Reading a binder for an ArsR-type protein, one change at a time

The surface covered here is mostly helical and largely greasy: leucines, methionines, an isoleucine and several tyrosines, with a few positively charged arginines and lysines toward one end. It belongs to an HTH arsR-type domain-containing protein from Bacillaceae, a family best known for DNA-binding transcriptional regulators. The binder is a minibinder of 85 residues, folded as three helices. The structures and the verdicts below are all computed, not measured: a model judged whether each change strengthens, weakens or leaves binding as it was, and real binding remains unknown.

The target sequence is: MPDVYRALGDPTRRRILRMLKQGSKTQKEIVEAFDISQPAIKKHLNILLEEKIISERLKGKYRIYSLNPNSLQIAYQDMLQYIGELLDNQLVSLKDYVERGEIRDEQD

The starting binder sequence is: SDKEKIDKAFKKARKAFSEALLDVITDDPTVESLKKLRKTFEKSLEYGEKILSSSPEYKKDAKIFKKLFDSIVDILISIVYILNN

The two are predicted to dock like this:
């Protein structure tokens, strides 16, 4: 399971990313746009920073957050590949069940 | 025979999913193309359930795969929405 999957699995974090599509934002601007506590927003931002989905820069005393579009594109490609692997795993599981059935039928 | 029928079903399900996935890769990804990919995966799971309708193991695996697949598609739709200008 990709770490980016866990970071992007939360709908609130996806909403934060949609806000950042409009442009770079301060933490205050992000907090003001959501009906959740400032510590909860800071926790969400830290999770996104750890996975490099967003970046942070200092402008004076303010922290400015921006999307990292290259990281999002990489995450998109990784998740597409993982979807292909899920189908392959499903088909292998189904094939294994059928082969166990054929072995039992041959014991007669 | 049943073995040949099941093998043909696997190839058909894999081909349909691969074609839908290729559409997502080769065209600019859209919310619509990702929803089509989800629908194709659901049909593949339903087809497997018809063949192995008496298998509790397959039903359990299919539910897990569907949940994971749906969650990933939701994330992909969000990424497309965010990256689209």
């Amino acid at each position: 399971m990709p770490d980016v999957y866990r970071a992007l699995g939360d709908p609130t974090r996806r909403r934060i990313l949609r806000m950042l599509k409009q442009g770079s934002k301060t933490q205050k601007e992000i907090v003001e746009a959501f009906d959740i506590s400032q510590p909860a927003i800071k926790k969400h931002l830290n999770i996104l920073l750890e996975e490099k989905i967003i970046s942070e820069r200092l402008k004076g005393k303010y922290r400015i957050y921006s999307l990292n579009p290259n990281s999002l594109q990489i995450a998109y490609q990784d998740m597409l590949q993982y979807i292909g692997e899920l189908l392959d795993n499903q088909l292998v599981s189904l094939k294994d069940y059928v082969e166990r059935g054929e072995i039992r039928d041959e014991q007669d | 025979s049943d073995k040949e029928k099941i093998d043909k079903a696997f190839k058909k399900a894999r081909k349909a999913f691969s074609e839908a996935l290729l559409d997502v890769i080769t065209d600019d990804p859209t919310v619509e193309s990702l929803k089509k990919l989800r629908k194709t995966f659901e049909k593949s799971l339903e087809y497997g359930e018809k063949i192995l309708s008496s298998s509790p193991e397959y039903k359990k695996d299919a539910k897990i795969f569907k949940k994971l697949f749906d969650s990933i598609v939701d994330i992909l739709i969000s990424i497309v929405y965010i990256l689209n200008n």

In the starting model, the binder's third helix does much of the work. Its I72, I75, L76 and I79 lie against target residues such as Y5, L8, Y76 and M79, while the first helix places F10, F17 and V24 along the target's I83, L87, L91 and L80. Each variant below is compared with the incumbent, meaning the best design so far, and replaces it only if it ranks higher.

What happens if a leucine in the middle of the third helix becomes a tyrosine, L76Y? In the incumbent, L76 packs against the target's Y76 and M79. The variant ranks far lower, so the incumbent stays. The model finds no placement for the new tyrosine that it can trust. A likely reason is that a larger side chain with a polar hydroxyl suits this nonpolar spot poorly.

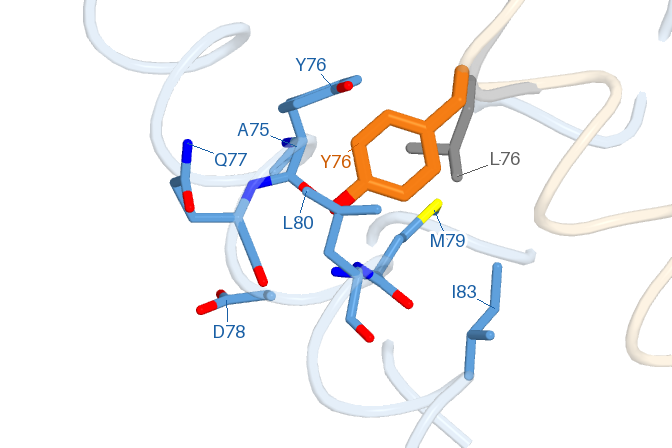
Close-up of L76Y laid onto the earlier design's pose, with the old side chain in gray, the new one in orange and target residues including Y76, M79, L80 and I83 in blue. In every panel, a dashed line is a polar contact in that particular model; a bond that most other predictions lack is treated as absent in the text.

How much does the neighboring isoleucine matter, if I75A trims it to a single methyl group? I75 sits against the target's Y5, L8 and G9. This variant is predicted to impair binding severely, and the incumbent is kept. The position of A75 is not modelled with confidence, so the contacts say little directly. The loss of nonpolar bulk is the probable cause.

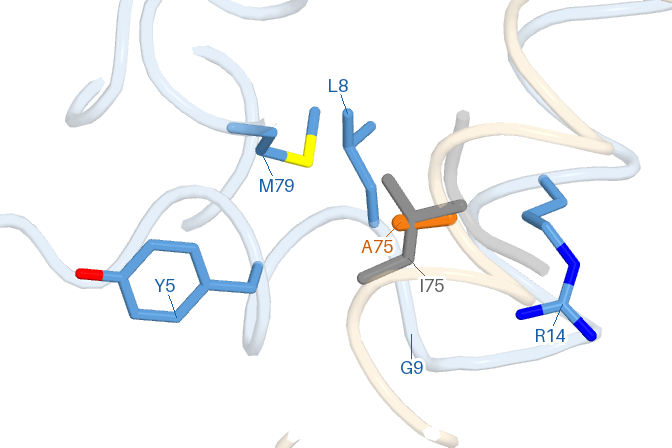
Close-up of I75A with the target's Y5, L8, G9, R14 and M79.

Can two changes at the start and middle of the third helix be made together, E57S + L68F? E57 forms a salt bridge with the target's R100, and L68 packs on the target's L86. The pair ranks about level with the incumbent, which therefore stays. S57 has no lasting contact with the target, and F68 only grazes Y5, Y82 and L86. The modelled salt bridge may be worth little, though with two changes at once a loss at one site could be hidden by a gain at the other.

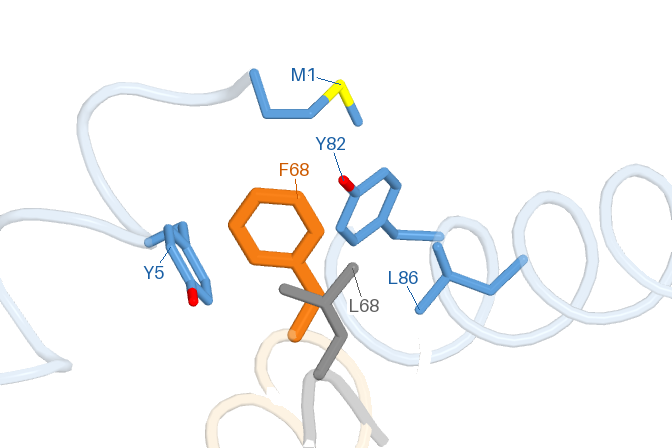
Close-up of L68F with the target's M1, Y5, Y82 and L86.

What if polar side chains replace two nonpolar ones, L45S + I75N? L45, on the second helix, packs on the target's Q90, and I75 again covers Y5, L8 and G9. The variant falls far below the incumbent, which carries on unchanged. Neither new side chain has a dependable modelled position. Asparagine's polarity is a poor match for the nonpolar contacts of I75, a reading that agrees with I75A, but this pair cannot divide the blame.

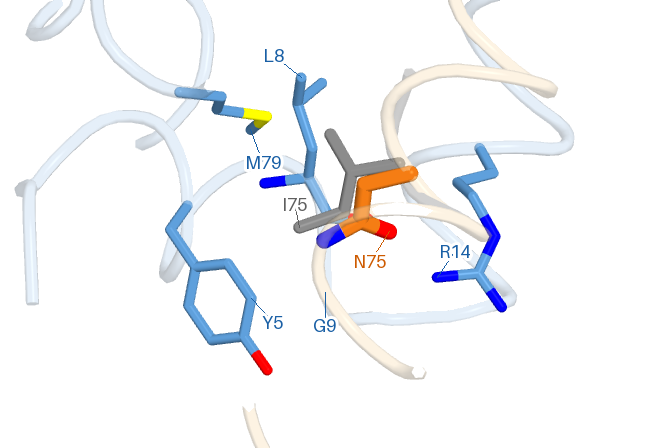
Close-up of I75N with the target's Y5, L8, G9, R14 and M79.

Does the first helix have use for an aromatic residue, as in L21Y? L21 makes only slight contact with the target's L80. The variant ranks higher and becomes the new incumbent. Y21's side chain hydrogen-bonds to the backbone of L80 and packs on L80, I83 and G84. The larger ring probably covers nonpolar surface that leucine left open, while the hydroxyl finds a polar partner. Some contacts elsewhere disappear, including the salt bridge between the binder's R14 and the target's D88, but the prediction favors the exchange overall.

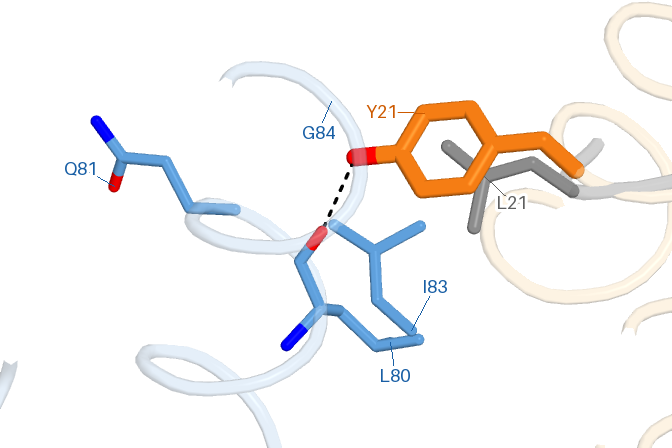
Close-up of L21Y with the target's L80, Q81, I83 and G84.

Would a tyrosine also suit the far end of the third helix, in P29S + L83Y? P29, in a loop, packs on the target's Y76; L83 packs on P69 and L72. Together the changes are expected to hurt, and the incumbent holds its place. Y83 keeps both of its packing partners and adds hydrogen bonds to the backbone of P69 and Q73, so its own contacts do not explain the drop. S29 loses its steady contact with the target, which may contribute, but neither change is tested alone.

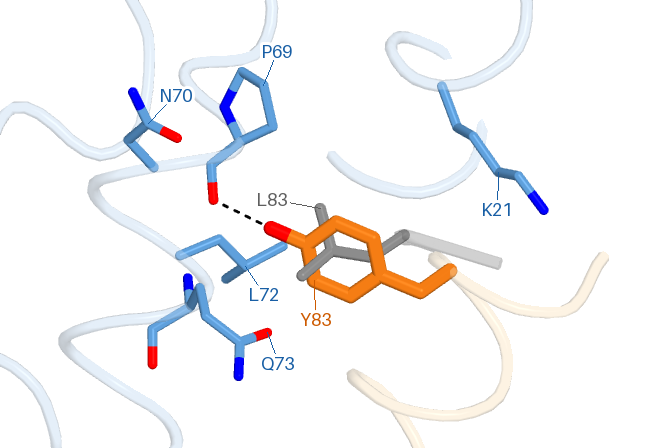
Close-up of L83Y with the target's K21, P69, N70, L72 and Q73.

How does the interface respond to F41T + L76E, one change on the second helix and one on the third? In the incumbent, F41 lightly touches the target's Q90, and L76 packs on Y76 and M79. The result ranks far lower, leaving the incumbent in place. Neither T41 nor E76 is placed with confidence. A negative charge among nonpolar neighbors is a plausible culprit at position 76, although the threonine may share the responsibility.

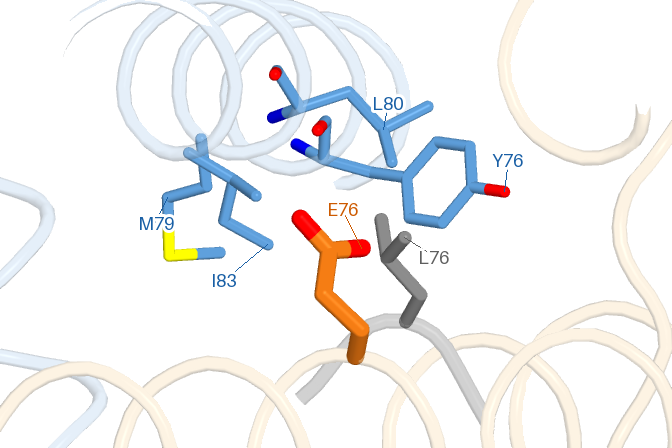
Close-up of L76E with the target's Y76, M79, L80 and I83.

What if a tyrosine beside two positively charged target residues becomes a lysine, Y81K? Y81 packs on the target's R18 and K21, and its backbone hydrogen-bonds to K21. The variant ranks lower, so Y81 remains. K81 retains the backbone hydrogen bond but no longer packs on either residue. A third positive charge in this neighborhood is probably unwelcome, where an aromatic ring could rest against the others.

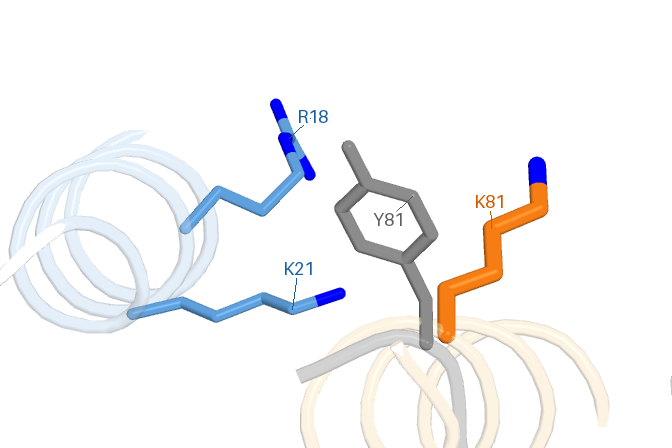
Close-up of Y81K with the target's R18 and K21.

Is a single side-chain hydrogen bond on the second helix important, or can S44A remove it? S44 bonds to the target's Q90. The prediction barely distinguishes the two designs, and the incumbent stays. A44 makes no steady contact with the target, which suggests that this hydrogen bond adds little in the model.

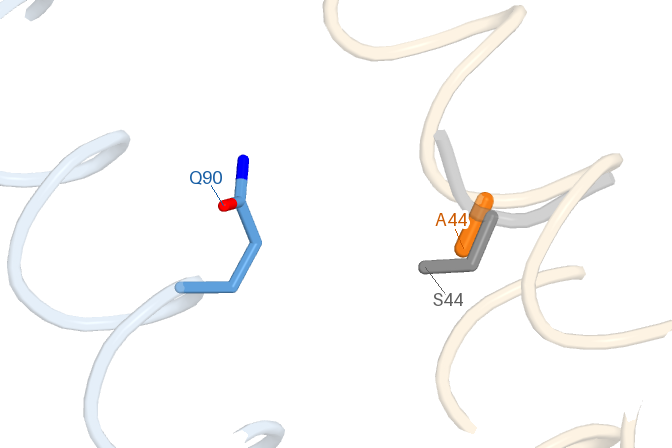
Close-up of S44A with the target's Q90.

What follows from F17M + S71D, which touches both the first and third helices? F17 packs on the target's I83 and L87, while S71 packs on Y5 and hydrogen-bonds to it. The variant ranks on a par with the incumbent, which is retained. D71 preserves both kinds of contact with Y5, whereas M17 only skims L87. Y21 gains packing on L87, which may offset some of what position 17 gives up.

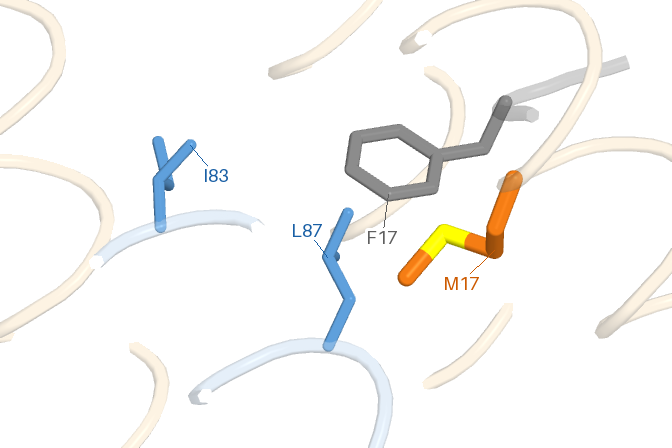
Close-up of F17M with the target's I83 and L87.

Can a loop serine carry a negative charge instead, as S55E? S55 hydrogen-bonds to the target's E102. Predicted binding is essentially unchanged, so the incumbent continues. E55 packs on Y97 and forms a salt bridge with R100, its charge being opposite to arginine's. One polar interaction seems simply to replace another.

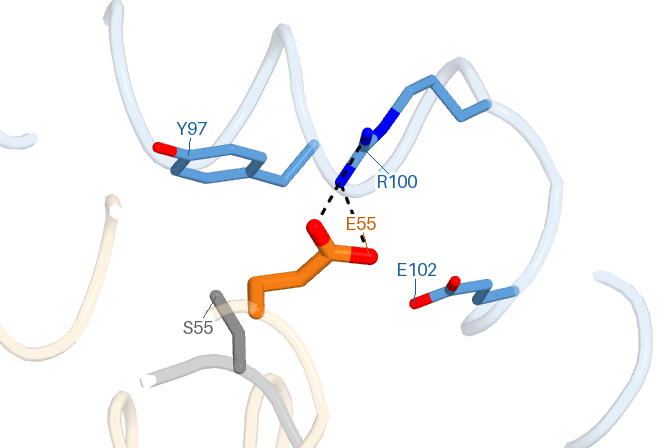
Close-up of S55E with the target's Y97, R100 and E102.

What about putting a charge at position 68 with L68K? L68 packs on the target's M1, Y5 and L86. This variant is also roughly equal to the incumbent and does not displace it. K68 keeps M1 and L86 but gives up Y5. Lysine's long carbon chain can still make nonpolar contact, which may be why the cost is so small.

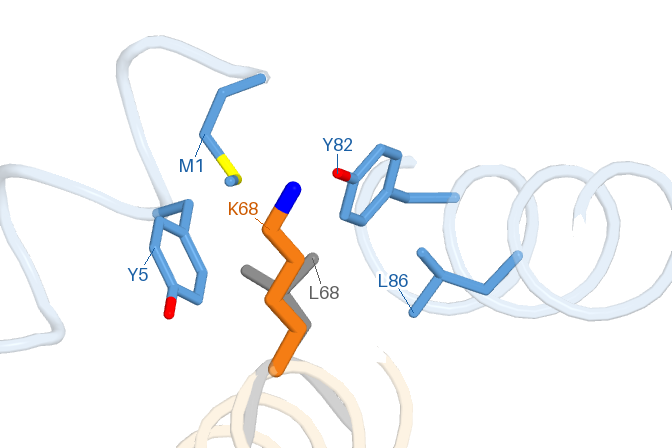
Close-up of L68K with the target's M1, Y5, Y82 and L86.

Does the third helix accept more polar character in two places, I72T + S78D? I72 packs on the target's Y5, M79, Y82 and I83, and S78 makes only passing contact with R14 and R18. The variant is predicted to improve binding and becomes the incumbent. T72 keeps M79, Y82 and I83 but loses Y5, while D78 packs on R14 and forms salt bridges with both arginines. The new opposite-charge pairing is an attractive explanation, but the two changes are never separated.

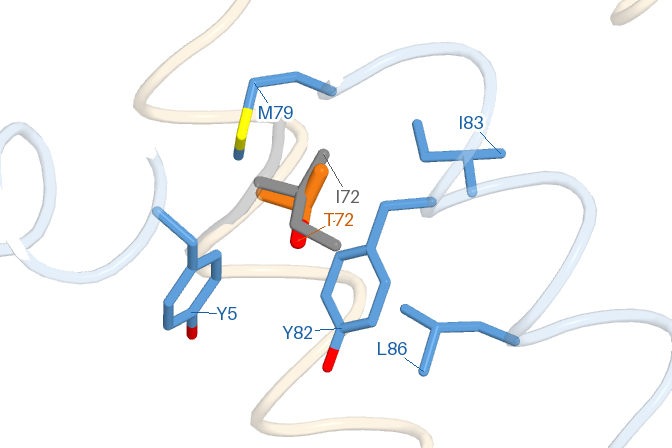
Close-up of I72T with the target's Y5, M79, Y82, I83 and L86.

Will a different nonpolar residue do at position 76, alongside a polar one nearby, in L76M + V80S? L76 now packs on the target's Y76, M79, L80 and I83, and V80 packs on Y76. The variant comes out about even, and the incumbent is not replaced. M76 holds all four of the leucine's contacts, while S80 has no steady one. Methionine is nonpolar too, which probably helps it fit where tyrosine and glutamate fared badly.

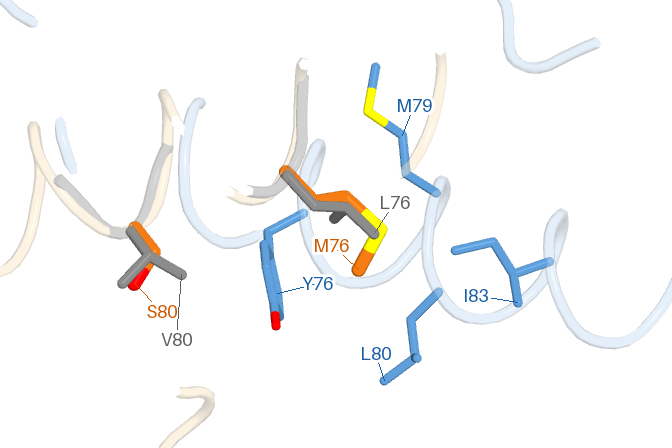
Close-up of L76M + V80S with the target's Y76, M79, L80 and I83.

What does position 17 do with a smaller nonpolar side chain, F17L? F17 packs on the target's L87. The variant ranks higher and takes over as the incumbent. L17 packs on L91 instead, Y21 picks up packing on L87, and F10 and I6 gain contacts with K95 and V98. Leucine's smaller size may let its neighbors settle better, but the contacts, some of which are also lost, do not settle the matter.

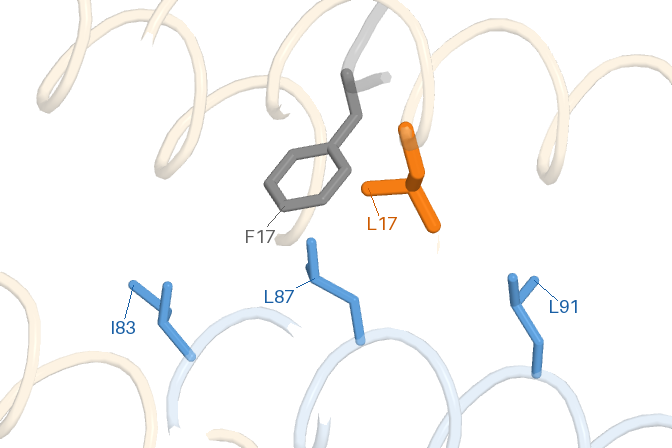
Close-up of F17L with the target's I83, L87 and L91.

Can two side chains on the third helix be slimmed together, F65L + V80A? F65 packs on the target's N89, Q90 and S93, and V80 packs on Y76. The pair is expected to help and is carried forward. L65 keeps N89 and Q90, drops S93 and adds L86, a nonpolar partner well matched to leucine. A80 scarcely reaches Y76, while L83 now packs there. Which change matters more is unresolved.

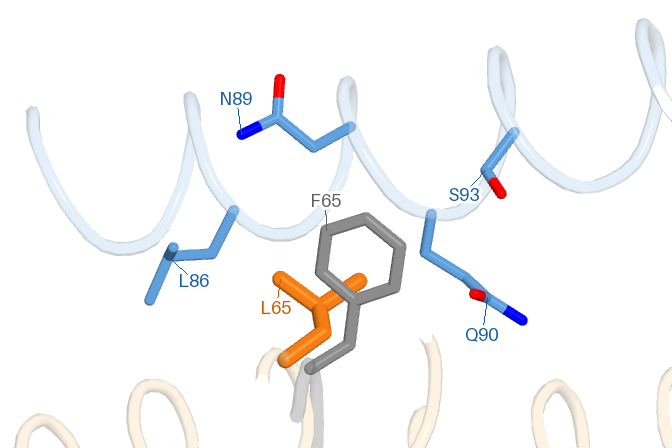
Close-up of F65L with the target's L86, N89, Q90 and S93.

Is there room for a longer side chain in V73M? V73 just brushes the target's I83. The variant ranks about the same, so the incumbent stands. M73 does pack on I83, but L37 loses its own packing on that residue, so the added contact may be largely redundant.

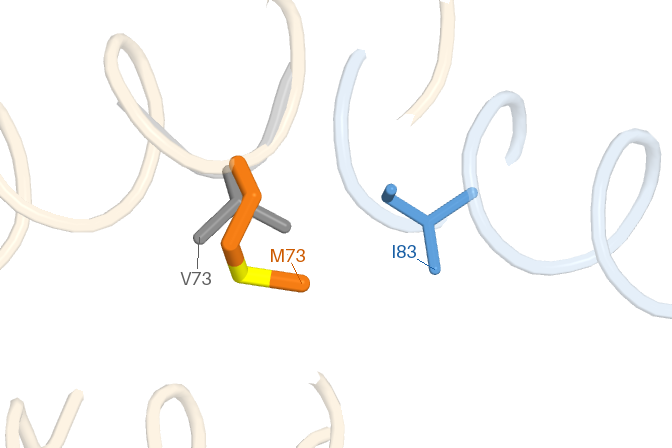
Close-up of V73M with the target's I83.

The overall best is therefore the design carrying L21Y, I72T + S78D, F17L and F65L + V80A. It ranks far higher than the starting binder, and its interface is modelled with confidence, though whether it binds is untested.

The final binder sequence is: SDKEKIDKAFKKARKALSEAYLDVITDDPTVESLKKLRKTFEKSLEYGEKILSSSPEYKKDAKILKKLFDSTVDILIDIAYILNN

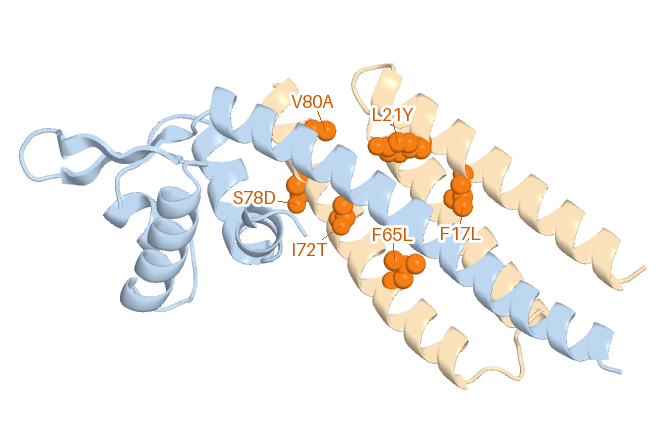
The whole final complex, with the target in pale blue, the binder in pale orange and the side chains that differ from the start as orange spheres.

What does this target want from a binder? The predictions favor a nonpolar core on the third helix. Position 75 needs isoleucine's bulk: alanine alone is heavily penalized, and asparagine fails in a pair. Position 76 wants a flexible nonpolar side chain, with leucine the safe choice and methionine apparently tolerated; tyrosine fares badly there, as does glutamate in a pair.

On the first helix, tyrosine at 21 is favored for combining nonpolar cover with a hydrogen bond, and leucine is preferred to phenylalanine at 17. Near the target's R14, R18 and K21, the predictions favor an aromatic residue at 81 over a positive charge. Aspartate at 78 looks promising beside the two arginines, but its support comes only together with I72T. Likewise, leucine at 65 and alanine at 80 are supported only as a pair.

Positions 44, 55, 68 and 73 look forgiving in the changes tried, so they are weaker places to seek gains. The main things to avoid are shrinking I75, putting bulky aromatic or charged groups at 76, and adding positive charge at 81. An extra hydrogen bond is no guarantee either: L83Y gains two, yet its variant, which also carries P29S, ranks lower.